Substitutions in a minibinder against a bacterial ketosteroid isomerase-like protein

The target is a ketosteroid isomerase-like protein from bacteria.

Target sequence: MEIERTLRELTDRQAITDLIHAYCERFDRNDPEGVAALFTPDAVIDYNPDTPNILGADMASTIAVGLRDLFAASSHHVSNVMITLEGEDEAQSLCYIDAWHRYRDGSPDGFLWGRYLNRYRRTADGWRITRLLLQGAGTIDFHRERMHGIGRA

Starting binder sequence: MSRRDRRRDALERRQERFIRKIRAALRDAASSGASPEEVRALARKLIRIFEFWFGSRLDESDVF

All structures and effects described here are computed predictions, and none rests on a binding measurement.

The first mutant changes binder phenylalanine 18 to valine, tryptophan 53 to threonine and phenylalanine 54 to isoleucine, and its predicted binding is far weaker than that of the parent sequence, here the starting design. The original aromatic residues, Phe18 in the first helix and Trp53 and Phe54 in the second, all rest on target Leu70. With smaller side chains, no reliable bound arrangement emerges. Loss of a shared hydrophobic core is a likely cause, although the individual effects cannot be separated.

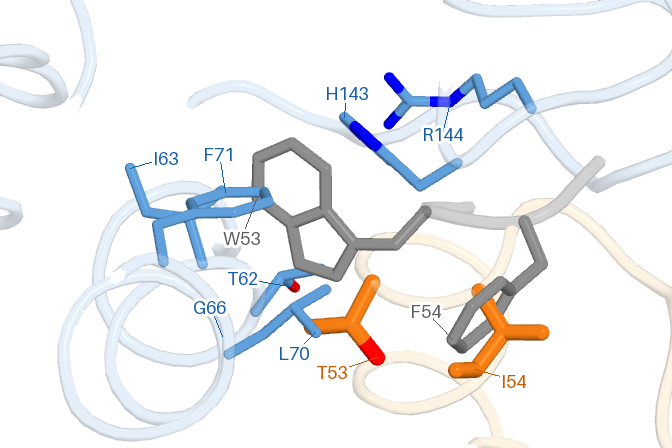
Binder tryptophan 53 to threonine and phenylalanine 54 to isoleucine near target Thr62, Leu70 and His143, with old side chains gray, new ones orange and target residues blue. These views use one predicted model apiece and draw its polar contacts as dashes; the description keeps to bonds found in a majority of the models.

Changing arginine 17 to alanine, in the binder's first helix, does essentially nothing to predicted binding. Arg17 hydrogen-bonds to the backbone of target Asp69 and lies against target Asp105, whereas alanine only grazes Asp105. These polar contacts appear dispensable, perhaps because water can replace them. The parent sequence is kept.

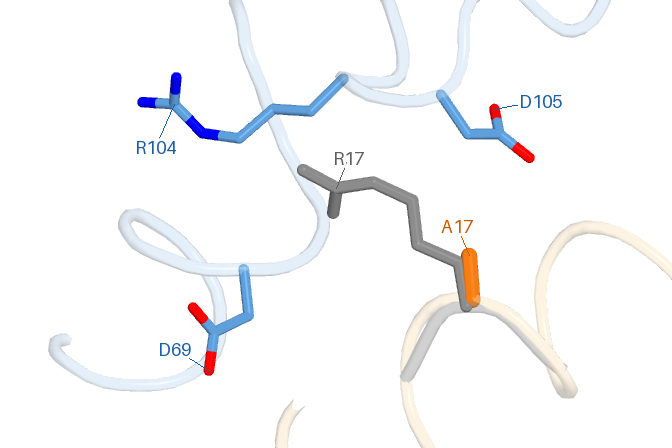
Binder arginine 17 to alanine, with target Asp69, Arg104 and Asp105.

Together, binder arginine 14 to tyrosine, phenylalanine 18 to tyrosine and arginine 57 to leucine produce weaker predicted binding. Tyr14 still contacts target Leu70 and Tyr103 and reaches Asp105 and His143, but trades the arginine's hydrogen bonds to target Ser107, Pro108 and Asp141 for one to the Leu70 backbone. Tyr18 loses target Asp69, while Leu57, in a loop, stays against target Thr51. The lost polar anchoring may matter, but it is not tested alone.

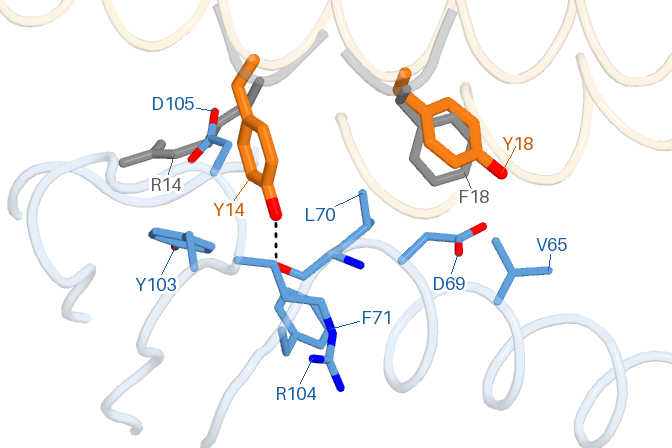
Binder arginine 14 to tyrosine and phenylalanine 18 to tyrosine, with target Val65, Asp69, Leu70 and Tyr103.

The mutant combining binder arginine 14 to aspartate, phenylalanine 18 to leucine and phenylalanine 52 to methionine loses much predicted strength against the parent sequence. Asp14 retains only the hydrogen bond to target Ser107, Leu18 touches only target Leu70, and Met52, in the second helix, no longer reaches target Ile45. Binder Phe54 and Ser56 also lose their hydrogen bonds to target Glu145. A new salt bridge from binder Lys21 to target Asp69 apparently cannot offset this general thinning of the interface.

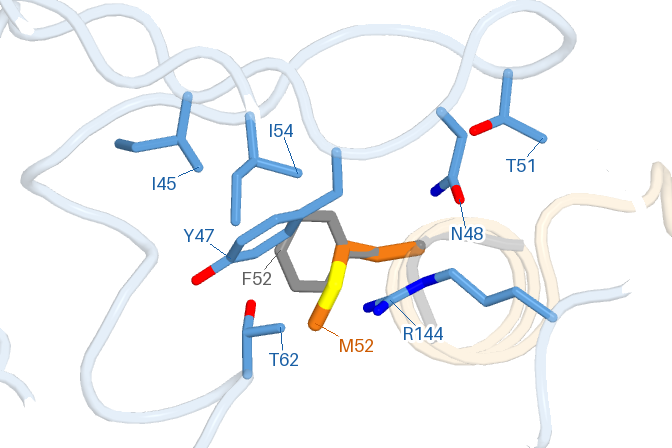
Binder phenylalanine 52 to methionine, with target Ile45, Tyr47, Ile54 and Thr62.

With binder tryptophan 53 to aspartate alone, predicted binding is far weaker than for the parent sequence. Trp53 fills a largely hydrophobic pocket lined by target Phe27, Thr62, Ile63, Gly66, Leu70 and Phe71, and hydrogen-bonds to the Thr62 backbone. The mutant cannot be placed on the target with confidence. A short, charged side chain would leave the pocket unfilled and be costly to bury, suggesting that the tryptophan is a principal anchor.

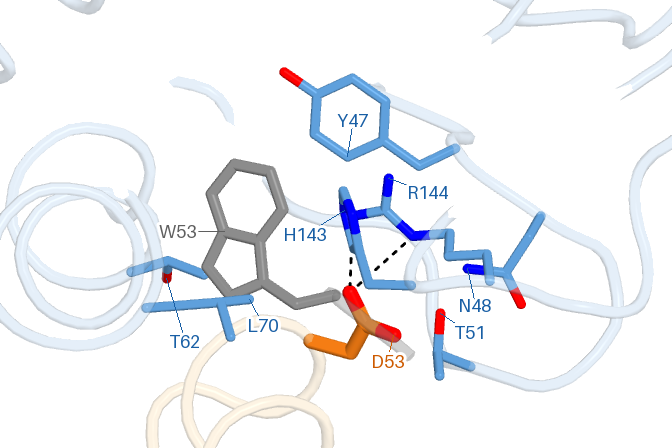
Binder tryptophan 53 to aspartate, with target Tyr47, Thr62, Leu70 and Arg144.

In the arginine 8 to glutamine mutant, modelled binding is about as strong as in the parent sequence, which is retained. Neither side chain at this position in the binder's first helix makes a persistent target contact, consistent with the lack of effect.

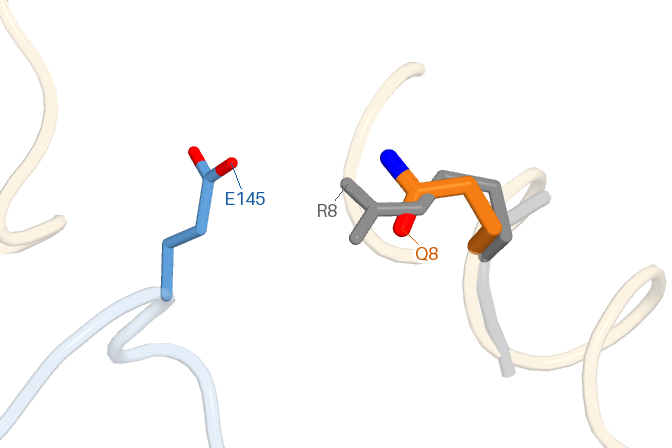
Binder arginine 8 to glutamine, with target Glu145.

Replacing serine 56 with alanine, in the loop after the binder's second helix, leaves predicted binding essentially unchanged. The serine's hydrogen bond to target Glu145 becomes simple contact, and binder Phe54 moves off target His143. The hydroxyl seems to contribute little, and the substitution is not carried forward.

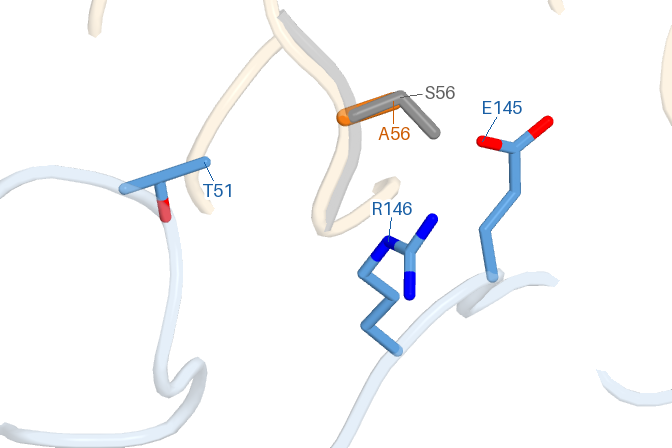
Binder serine 56 to alanine, with target Thr51, Glu145 and Arg146.

Binder phenylalanine 54 to tyrosine produces weaker predicted binding. The ring keeps target Leu70, and the backbone hydrogen bond to target Glu145 survives, but contact with target His143 is lost. Binder Phe18 and Trp53 both come away from Leu70, suggesting that the added hydroxyl disturbs the aromatic cluster around it.

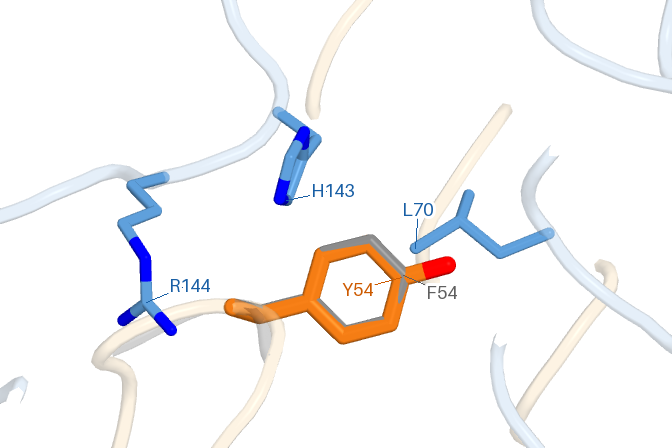
Binder phenylalanine 54 to tyrosine, with target Leu70, His143 and Arg144.

The binder serine 56 to glutamate mutant gains predicted strength and becomes the parent sequence. Its local contacts do not explain this, since a hydrogen bond to target Glu145 gives way to a close approach of like charges. Nearby, binder Phe54 loses its backbone hydrogen bond to Glu145, while binder Trp53 gains one to target Arg144. A small shift in how the backbone sits may therefore be responsible.

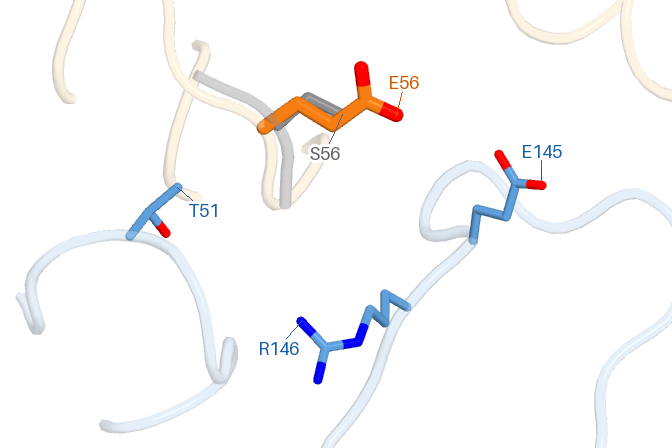
Binder serine 56 to glutamate, with target Thr51, Glu145 and Arg146.

For arginine 48 to phenylalanine, in the binder's second helix, the prediction is weaker binding than the parent sequence. Arg48 lies against target Pro52 and hydrogen-bonds to the backbone of target Asn53; phenylalanine touches both but cannot donate that bond. Binder Glu51 also shifts toward Pro52, losing its backbone hydrogen bond to target Asn48 and its packing against target Thr51. The ring may unsettle its neighbours, despite a new salt bridge between binder Arg7 and target Asp141.

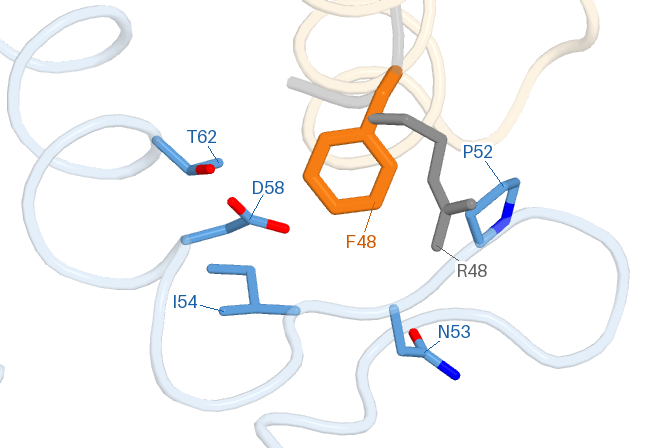
Binder arginine 48 to phenylalanine, with target Pro52, Asn53 and Ile54.

In the binder arginine 14 to lysine mutant, predicted binding is stronger than in the parent sequence, and the substitution is carried forward. Lysine keeps the packing against target Leu70 and Tyr103 and the hydrogen bond to target Ser107, but gives up bonds to the backbone of target Pro108, Asp141 and Phe142. The contacts alone do not account for the gain. A slimmer side chain with the same positive charge may simply fit more easily.

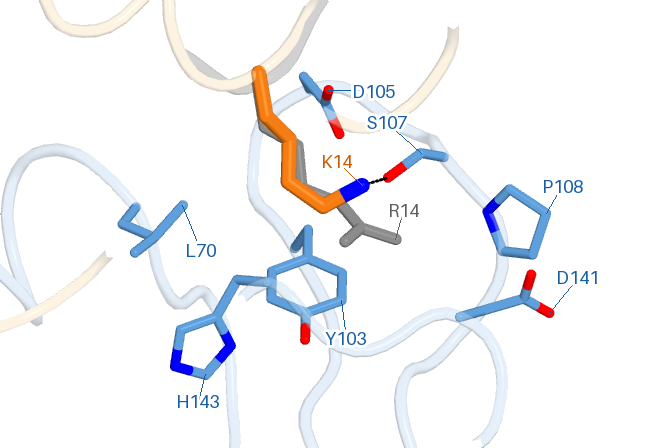
Binder arginine 14 to lysine, with target Leu70, Tyr103, Ser107, Pro108 and Asp141.

Combining binder arginine 8 to asparagine, lysine 14 to phenylalanine and phenylalanine 52 to serine reduces predicted binding. Asn8 lacks the salt bridge that Arg8 now forms with target Glu145, and Phe14 keeps hydrophobic contact but loses the hydrogen bond to target Ser107. Ser52 preserves backbone bonds to target Asn48 and Arg144 and still touches target Ile54, but vacates Ile45, Tyr47 and Thr62. Any of these losses could contribute.

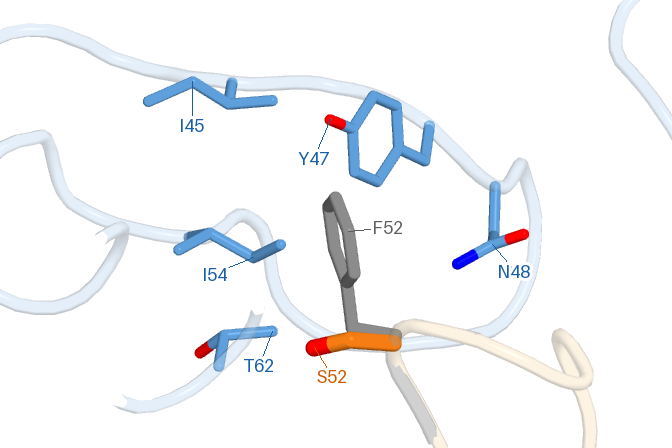
Binder phenylalanine 52 to serine, with target Ile45, Tyr47, Ile54 and Thr62.

Binder arginine 8 to serine, arginine 17 to glutamine and glutamate 56 to aspartate together produce weaker modelled binding. Ser8 loses the salt bridge to target Glu145, Gln17 keeps target Asp105 but not Asp69 or Arg104, and Asp56 only brushes target Thr51 and Arg146. Both arginines were individually dispensable in the starting design, so shortening Glu56 is a possible cause, although Arg8 has since acquired a partner.

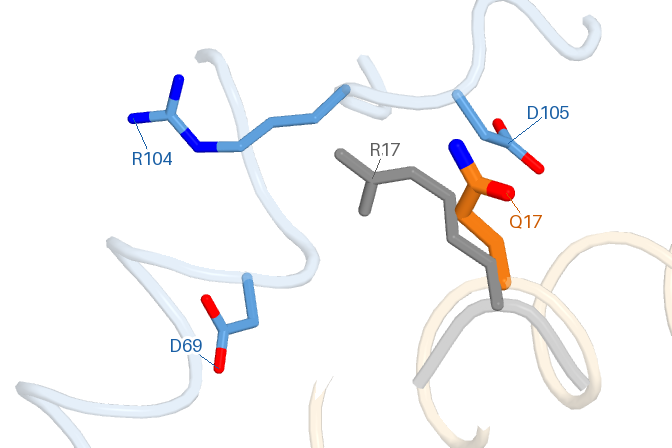
Binder arginine 17 to glutamine, with target Asp69, Arg104 and Asp105.

Binder phenylalanine 54 to tyrosine, now made in the parent sequence carrying Lys14 and Glu56, loses a great deal of predicted strength. Tyr54 touches target Leu70 and His143 just as phenylalanine does. However, binder Phe18 again leaves Leu70, and binder Arg17 loses its hydrogen bond to target Asp69 as binder Lys21 gains a salt bridge there. The recurring displacement of Phe18 suggests that the cluster has little room for a hydroxyl.

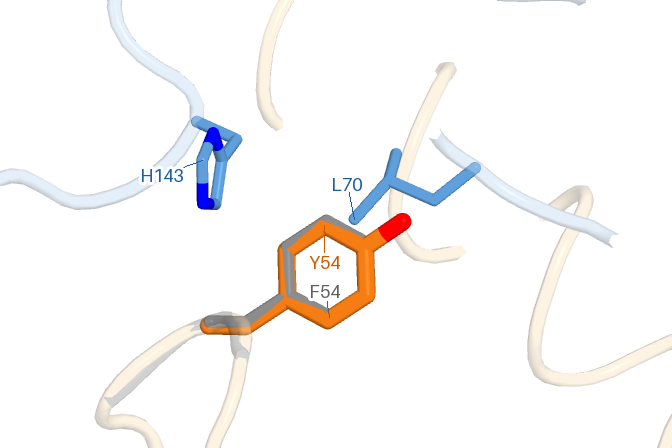
Binder phenylalanine 54 to tyrosine, with target Leu70 and His143.

Against the same parent sequence, binder arginine 48 to phenylalanine is predicted to be far weaker. Here both side chains merely rest on target Pro52, so a lost hydrogen bond at this position cannot be the general explanation. Binder Phe18 and Trp53 lose target Leu70, while peripheral contacts appear with target Asp69, Asp105 and Glu145. As before, the ring seems to alter how the binder is seated.

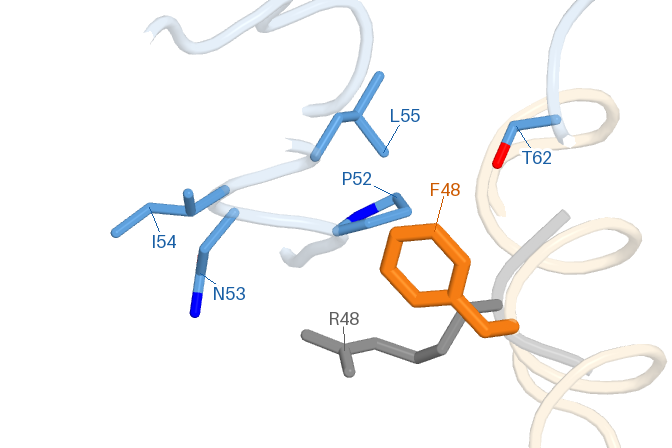
Binder arginine 48 to phenylalanine, with target Pro52, Asn53 and Ile54.

In the mutant with binder arginine 8 to asparagine, isoleucine 49 to valine and phenylalanine 54 to methionine, predicted binding is far weaker than in the parent sequence. Asn8 loses the salt bridge to target Glu145. Val49 still meets target Thr62 and Val65, and Met54 still meets target Leu70 and His143, but binder Trp53 shifts from Leu70 toward target Tyr47. Smaller side chains on either side of the tryptophan may support it less well, though no single substitution can be blamed.

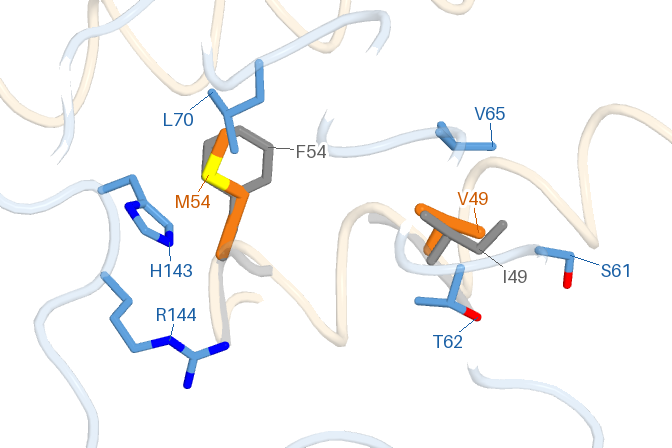
Binder phenylalanine 54 to methionine and isoleucine 49 to valine, with target Thr62, Val65, Leu70 and His143.

Combining binder alanine 10 to isoleucine, arginine 17 to tyrosine and glutamate 51 to glutamine improves predicted binding, and all three enter the parent sequence. In the first helix, Ile10 reaches target Pro108 and Asp141, where alanine had no lasting contact. Tyr17 gives up a hydrogen bond but lies across target Asp69, Arg104 and Asp105. Gln51 keeps the glutamate's contacts with target Asn48 and Thr51 without its charge. Binder Lys14 also regains a hydrogen bond to the Asp141 backbone, and binder Leu46 meets target Val65. Broader packing is a plausible reason, but the credit cannot be divided.

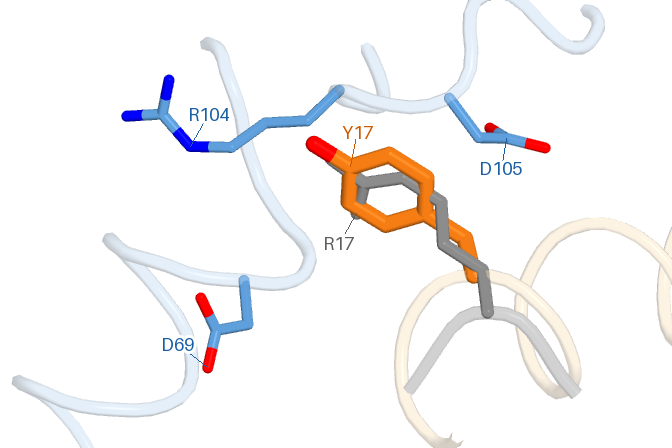
Binder arginine 17 to tyrosine, with target Asp69, Arg104 and Asp105.

Binder phenylalanine 52 to tryptophan leaves predicted binding essentially unaltered. Tryptophan keeps the phenylalanine's contacts, adds target Asn53 and hydrogen-bonds to the backbone of target Ile45. The site appears to accept a larger ring without rewarding it, and Phe52 is retained.

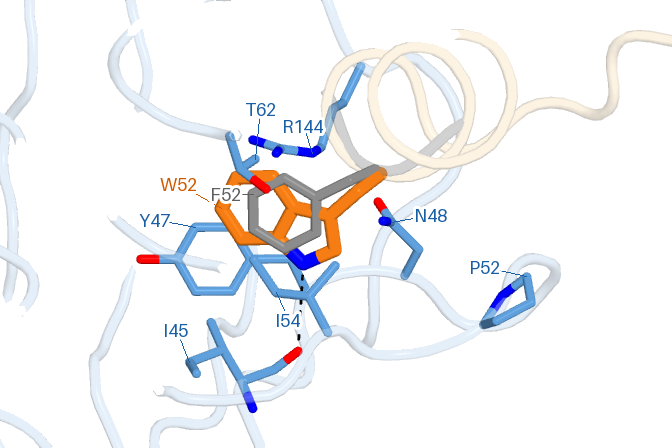
Binder phenylalanine 52 to tryptophan, with target Ile45, Tyr47, Ile54 and Thr62.

The best design overall carries alanine 10 to isoleucine, arginine 14 to lysine, arginine 17 to tyrosine, glutamate 51 to glutamine and serine 56 to glutamate. Its interface is modelled with confidence, and it is predicted to bind far better than the starting design.

Final binder sequence: MSRRDRRRDILERKQEYFIRKIRAALRDAASSGASPEEVRALARKLIRIFQFWFGERLDESDVF

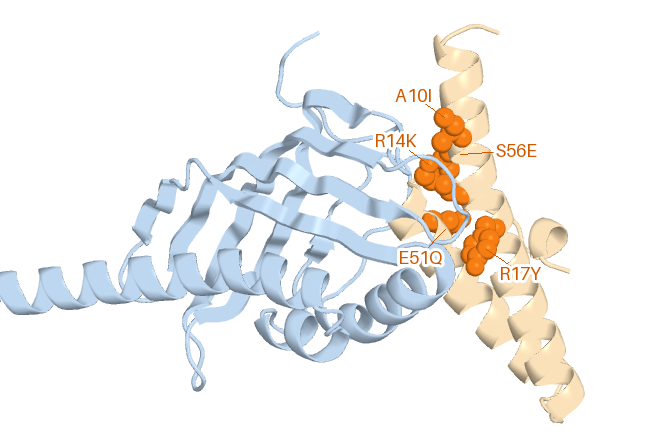
The whole final complex, with the target pale blue, the binder pale orange and side chains that differ from the start as orange spheres.

The predictions favor a binder built around an aromatic core. Binder Trp53 fills the pocket between target Phe27, Ile63, Leu70 and Phe71, with binder Phe18 and Phe54 closing around Leu70. Binder position 52 suits phenylalanine or tryptophan against target Ile45, Tyr47 and Ile54, while binder Ile49 covers target Thr62 and Val65. Around this core, the models prefer lysine at binder position 14, beside target Tyr103 and Ser107, and glutamate at 56, for reasons that remain unclear. Binder Ile10, Tyr17 and Gln51 are favored as a set.

The predictions argue against aspartate at binder position 53, tyrosine at 54 and phenylalanine at 48, and against combinations that shrink the core side chains. Extra peripheral salt bridges and hydrogen bonds are an unreliable guide, whereas every mutant that loses packing between the binder's aromatic core and target Leu70 is predicted to bind more weakly.